Engineer: This site on human platelet-activating factor acetylhydrolase IB subunit alpha1 mixes charged and polar groups, many on loops, with leucines and tyrosines. A binder has to make up for the water it strips from them.

The target sequence is: SGEENPASKPTPVQDVQGDGRWMSLHHRFVADSKDKEPEVVFIGDSLVQLMHQCEIWRELFSPLHALNFGIGGDGTQHVLWRLENGELEHIRPKIVVVWVGTNNHGHTAEQVTGGIKAIVQLVNERQPQARVVVLGLLPRGQHPNPLREKNRQVNELVRAALAGHPRAHFLDADPGFVHSDGTISHHDMYDYLHLSRLGYTPVCRALHSLLLRLLAQDQGQGAPLLEPAP

The starting minibinder, 73 residues long, is: GPLTEDQALLFVQQIRSYDPVRLSRKLQEGESADDFDVDAILRDASSVLQGLSPEQIEAVRKMFIRVLREFFQ

Analyst: Every structure and binding outcome here is a computer prediction, not a measurement.

Engineer: The starting binder has no reliable placement, so its contacts are unknown. Is R16Q/Q28F/R69E, in helices 1, 2 and 4, likely to gain or lose affinity?

Analyst: A large gain is predicted, and this becomes the baseline. Binder Gln16 hydrogen-bonds to target Tyr190, Phe28 lies against target Gln53, Cys54, Ser196, Arg197 and Tyr200, and Glu69 makes no lasting contact. Removing arginines may ease repulsion from the site's own, but no edit is isolated.

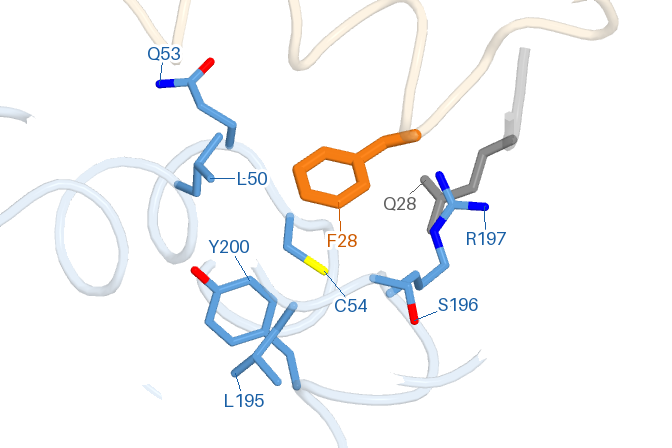
Q28F, with the old binder overlaid on the new pose, shows the old side chain in gray, the new in orange, and target residues including Gln53, Arg197 and Tyr200 in blue. Dashes in these pictures mark polar contacts in a single prediction; the text goes by what most predictions agree on, which may be fewer bonds.

Engineer: Binder Tyr18, in helix 1, touches target Gln17, Asp19 and Arg21, while Val21, in helix 2, meets target Gln49 and Gln53. After Y18R/V21P, is binding more or less avid?

Analyst: Apparently neither; predicted binding is about unchanged, and the baseline stays. Arg18 forms a salt bridge with target Asp19 but sits near target Arg21, so attraction and repulsion may cancel. Pro21 keeps valine's partners.

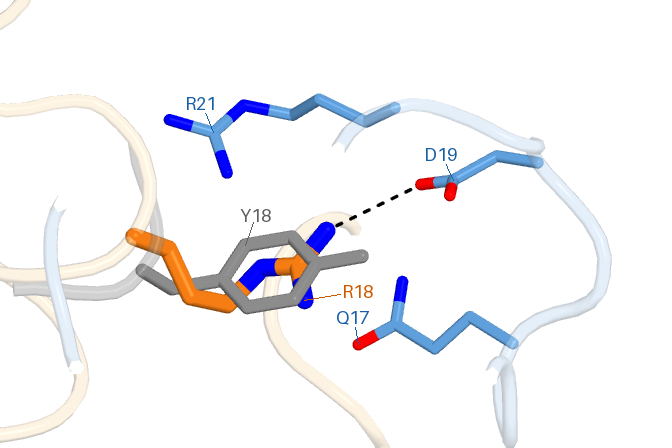
Y18R is shown beside target Gln17, Asp19 and Arg21.

Engineer: Binder Ser17, in helix 1, hydrogen-bonds to target His194, and Phe71, in helix 4, rests against target Tyr190 and Ser196. Evaluate S17T/F71T: better, worse or equivalent?

Analyst: A far worse binder, by prediction. Thr17 touches target His194 without the hydrogen bond, and Thr71 keeps only target Tyr190. Either the lost bond or the lost ring could be responsible.

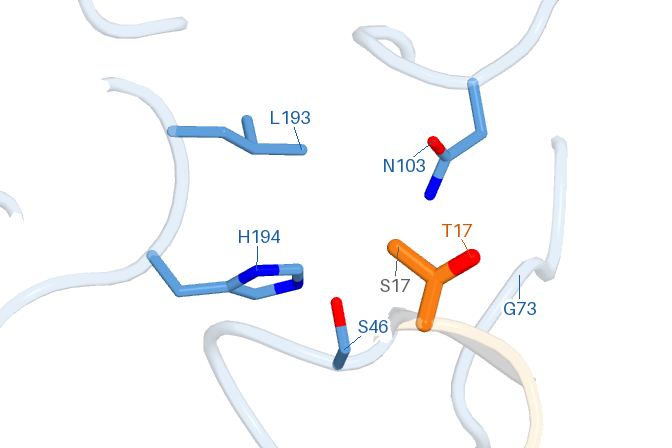
S17T is shown with target Ser46, Asn103 and His194.

Engineer: Binder Phe28 covers the patch around target Arg197, while Gly30, in a loop, has no stable partner. Is the binder improved by F28Q/G30S?

Analyst: It appears so in the predictions, and this is the new baseline. Gln28 gives up the ring's packing and hydrogen-bonds to target Arg197, while Ser30 stays free. Since this restores the starting glutamine, the earlier gain probably does not depend on Phe28.

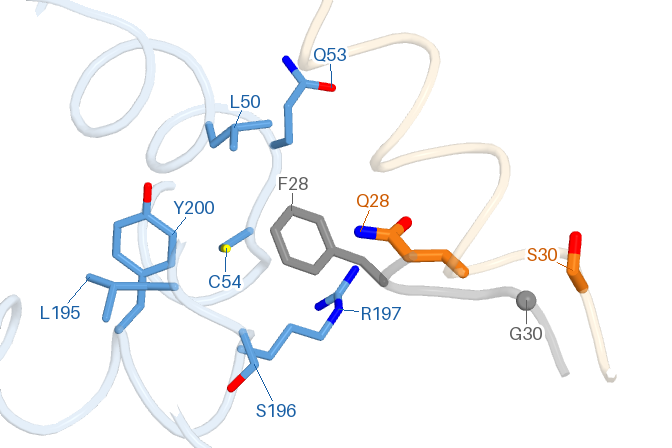
F28Q/G30S is shown with target Gln53, Arg197 and Tyr200.

Engineer: In helix 1, binder Leu9 leans on target Tyr192, and Ser17 bonds to target His194. Assess whether L9Y/S17N gains or loses affinity.

Analyst: It is expected to lose affinity. Tyr9 keeps leucine's partner, and Asn17 hydrogen-bonds to target Ser46, Asn103 and His194. However, binder Gln13 and Glu70 lose their bonds to target Tyr192, which may outweigh the additions.

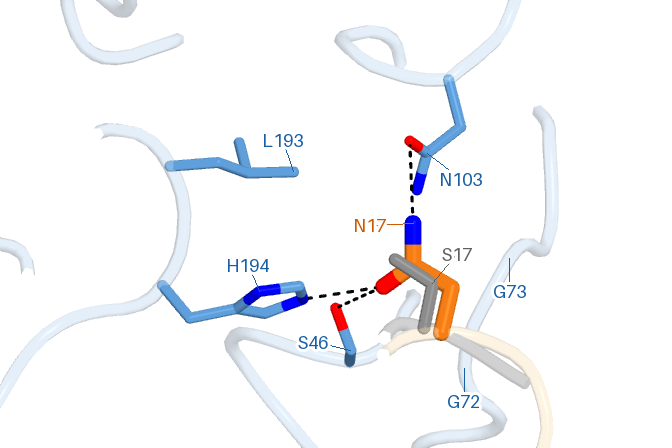
S17N is shown among target Ser46, Gly73, Asn103 and His194.

Engineer: Binder Gln13, in helix 1, hydrogen-bonds to target Arg140 and the backbone of target Asp191 and Tyr192. Tyr18 bonds to target Asp19. After Q13E/Y18W, is binding more or less avid?

Analyst: Far less avid, the predictions suggest, with no dependable placement. Glutamate cannot donate hydrogen bonds as glutamine does, and target Asp191 may repel it. Tryptophan's bulk could also contribute.

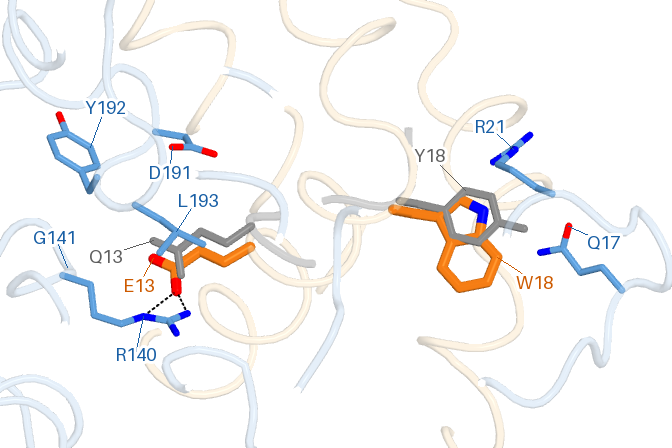
Q13E/Y18W is shown with target Arg21, Arg140, Asp191 and Tyr192.

Engineer: Q13E/Y18H/V21W changes the same two residues, plus the binder valine beside target Gln49 and Gln53. Better, worse or equivalent?

Analyst: Predicted to be far worse, again without a settled pose. The shared Q13E is the natural suspect, though it never appears alone.

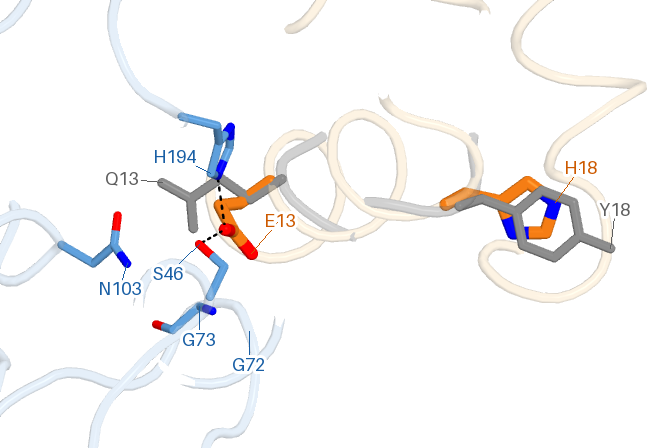
Q13E/Y18H is shown with the old binder overlaid on the new pose, near target Ser46, Asn103 and His194.

Engineer: Binder Leu9 and Gln13 both engage target Tyr192. Does L9Y/Q13L improve the binder?

Analyst: It appears not; modelled binding worsens greatly, and the pose changes. Tyr9 bonds to the backbone of target Gln142 and His143, while Leu13 lies against target Asn145 and Leu147. Losing glutamine's amide plausibly removes an anchor.

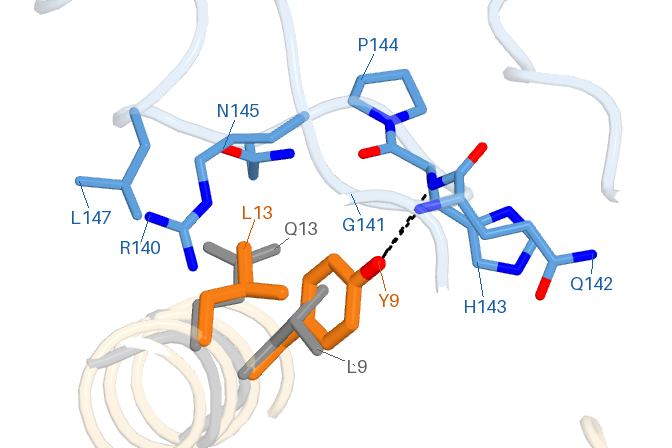
L9Y/Q13L is shown with the old binder overlaid on the new pose, near target Arg140, His143 and Leu147.

Engineer: Binder Gln16 now only grazes target Tyr190, Asp191 and His194. Ser17 bonds to that histidine, and Ser24, in helix 2, brushes target Leu50. Is Q16F/S17D/S24N likely to gain or lose affinity?

Analyst: It is predicted to gain, and becomes the baseline. Phe16 rests against target Tyr190 and Asp191. Asp17 hydrogen-bonds to target Ser46, Asn103 and His194, while Asn24 touches target Leu50 and bonds to target Tyr190. Asparagine at 17 reaches the same bonding partners, but here binder Gln13 keeps its bonds too. That may matter, although the three edits share the credit.

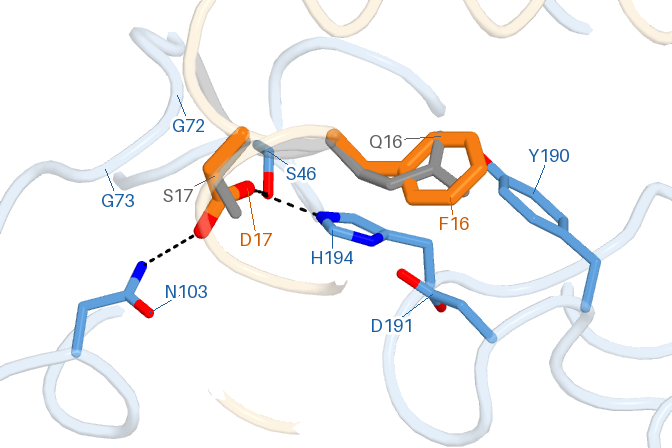
Q16F/S17D is shown with target Ser46, Asn103, Tyr190 and His194.

Engineer: Binder Asp17 holds that polar cluster, Tyr18 bonds to target Gln17 and Asp19, and Phe71 meets target Tyr190. After D17N/Y18S/F71V, is binding more or less avid?

Analyst: Much less avid, by prediction, and no trustworthy pose remains. Neutralizing the aspartate while shrinking two aromatic residues may remove too much support at once.

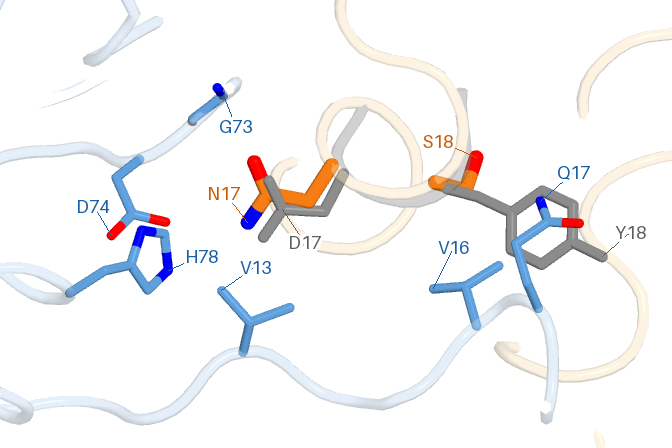
D17N/Y18S is shown with the old binder overlaid on the new pose, near target Gln17, Gly73 and Asp74.

Engineer: Binder Pro20, in helix 2, touches target Ser46 and Leu50, loop residue Glu31 has no regular partner, and Phe71 meets target Tyr190. How does P20A/E31R/F71H compare?

Analyst: About equivalent in predicted binding, so the baseline stays. Ala20 keeps target Leu50, Arg31 remains free, and His71 just skims target Tyr190. Close packing at binder position 71 seems dispensable here.

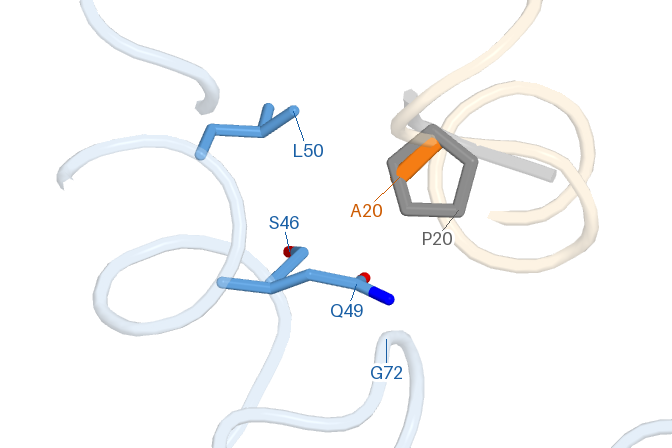
P20A is shown beside target Ser46, Gln49, Leu50 and Gly72.

Engineer: Binder Leu9 contacts target Tyr192, Asp17 nestles against target Gly72 and Gly73, and Arg66, in helix 4, lacks a lasting contact. Is the binder improved by L9M/D17Y/R66N?

Analyst: It appears not; computed binding falls sharply, leaving no credible placement. Tyrosine is probably too large for aspartate's niche, though the other edits may contribute.

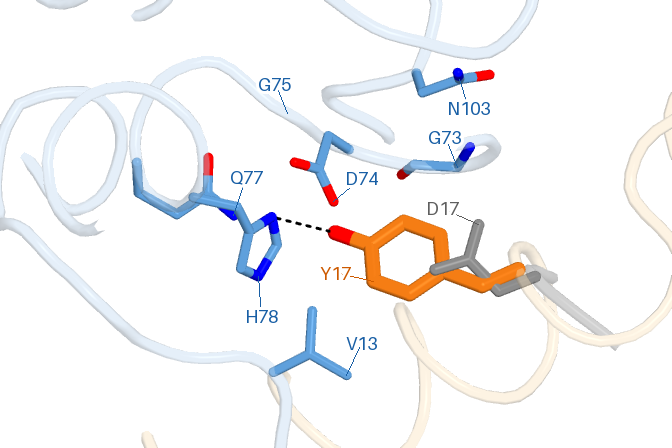
D17Y is shown with the old binder overlaid on the new pose, near target Gly73, Asp74 and Asn103.

Engineer: Binder Gln14, in helix 1, hardly reaches target His105, and Asn24 engages target Leu50 and Tyr190. Assess whether Q14M/N24A gains or loses affinity.

Analyst: Likely neither; predicted affinity holds, as does the baseline. Met14 stays marginal, and Ala24 loses the hydrogen bond and only brushes asparagine's partners. This suggests the earlier gain owes more to binder Phe16 or Asp17 than to Asn24.

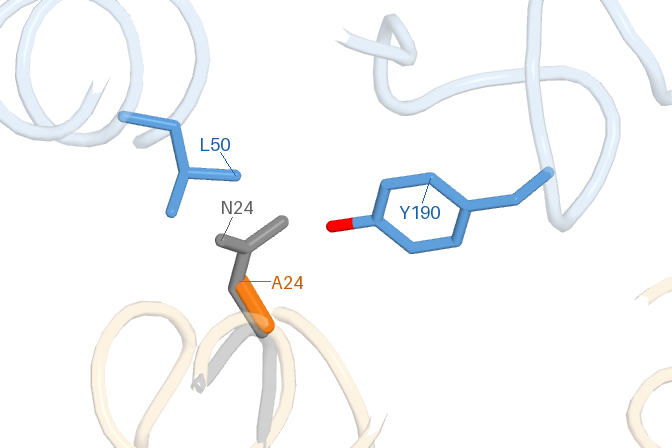
N24A is shown with target Leu50 and Tyr190.

Engineer: Binder Tyr18 touches target Gln17, Asp19 and Arg21, while Glu70, in helix 4, bonds to target Tyr192 and His186. After Y18D/E70M, is binding more or less avid?

Analyst: Apparently neither in the predictions, so the baseline stands. Asp18 forms a salt bridge with target Arg21. Met70 keeps the backbone bond to target His186 and rests against it, but loses target Tyr192. These trades may balance.

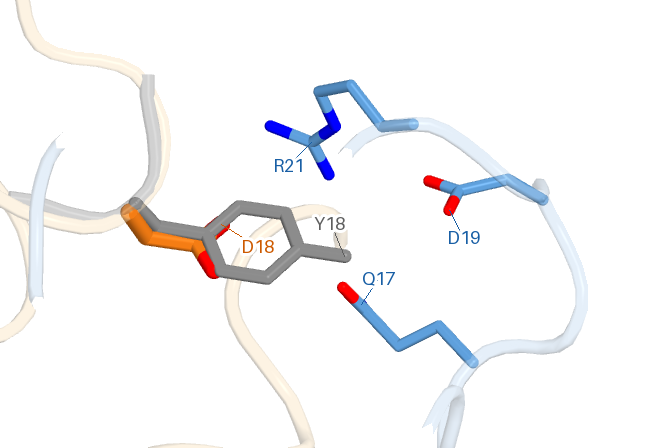
Y18D is shown beside target Gln17, Asp19 and Arg21.

Engineer: Binder Gln13 bonds to target Arg140, Asp191 and Tyr192, and Phe16 covers target Tyr190 and Asp191. Evaluate Q13L/F16K: better, worse or equivalent?

Analyst: Far worse, as modelled, with no reliable pose. Leucine cannot replace the amide's hydrogen bonds, and lysine replaces a ring with a positive charge where the starting binder has arginine. Either could hurt.

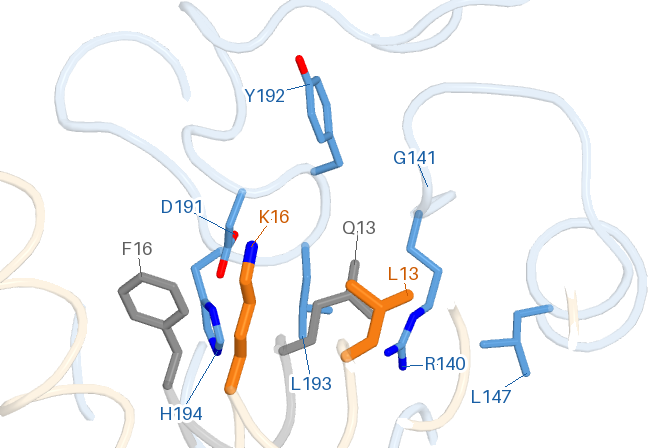
Q13L/F16K is shown with target Arg140, Asp191, Tyr192 and His194.

Engineer: Which design comes out best overall?

Analyst: The one carrying R16F/S17D/S24N/G30S/R69E relative to the start. It has a confidently modelled interface and far better predicted binding.

Its sequence is: GPLTEDQALLFVQQIFDYDPVRLNRKLQESESADDFDVDAILRDASSVLQGLSPEQIEAVRKMFIRVLEEFFQ

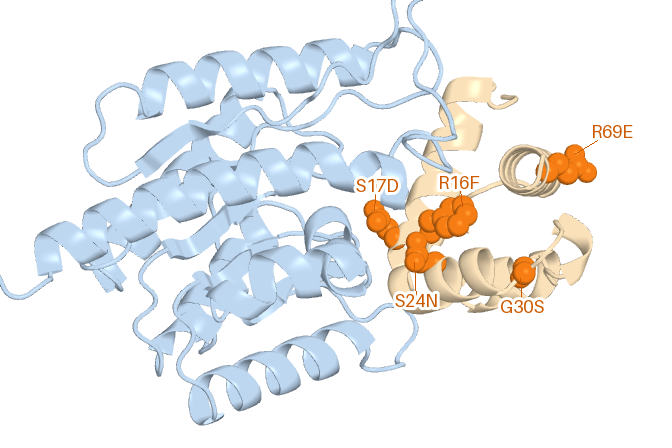
The final complex shows the target in pale blue and the binder in pale orange, with side chains that differ from the start as orange spheres.

Engineer: What does this target want from a binder?

Analyst: The predictions favor an interface built on helix 1. Binder Gln13 offers a neutral amide to target Arg140 and the backbone of target Asp191 and Tyr192. Asp17 fits a small carboxylate among target Ser46, Asn103 and His194. Phe16 and Leu9 lay hydrophobic surface against target Tyr190 and Tyr192, respectively.

Binder positions 14, 18, 20, 21, 24, 70 and 71 each tolerate some change. The predictions disfavor variants with glutamate or leucine at 13, positive charge at 16, tyrosine at 9, or threonine, asparagine or tyrosine at 17. Because the edits come in groups, these preferences are inferences, but they favor adding contacts only while the bonds of binder Gln13 stay intact.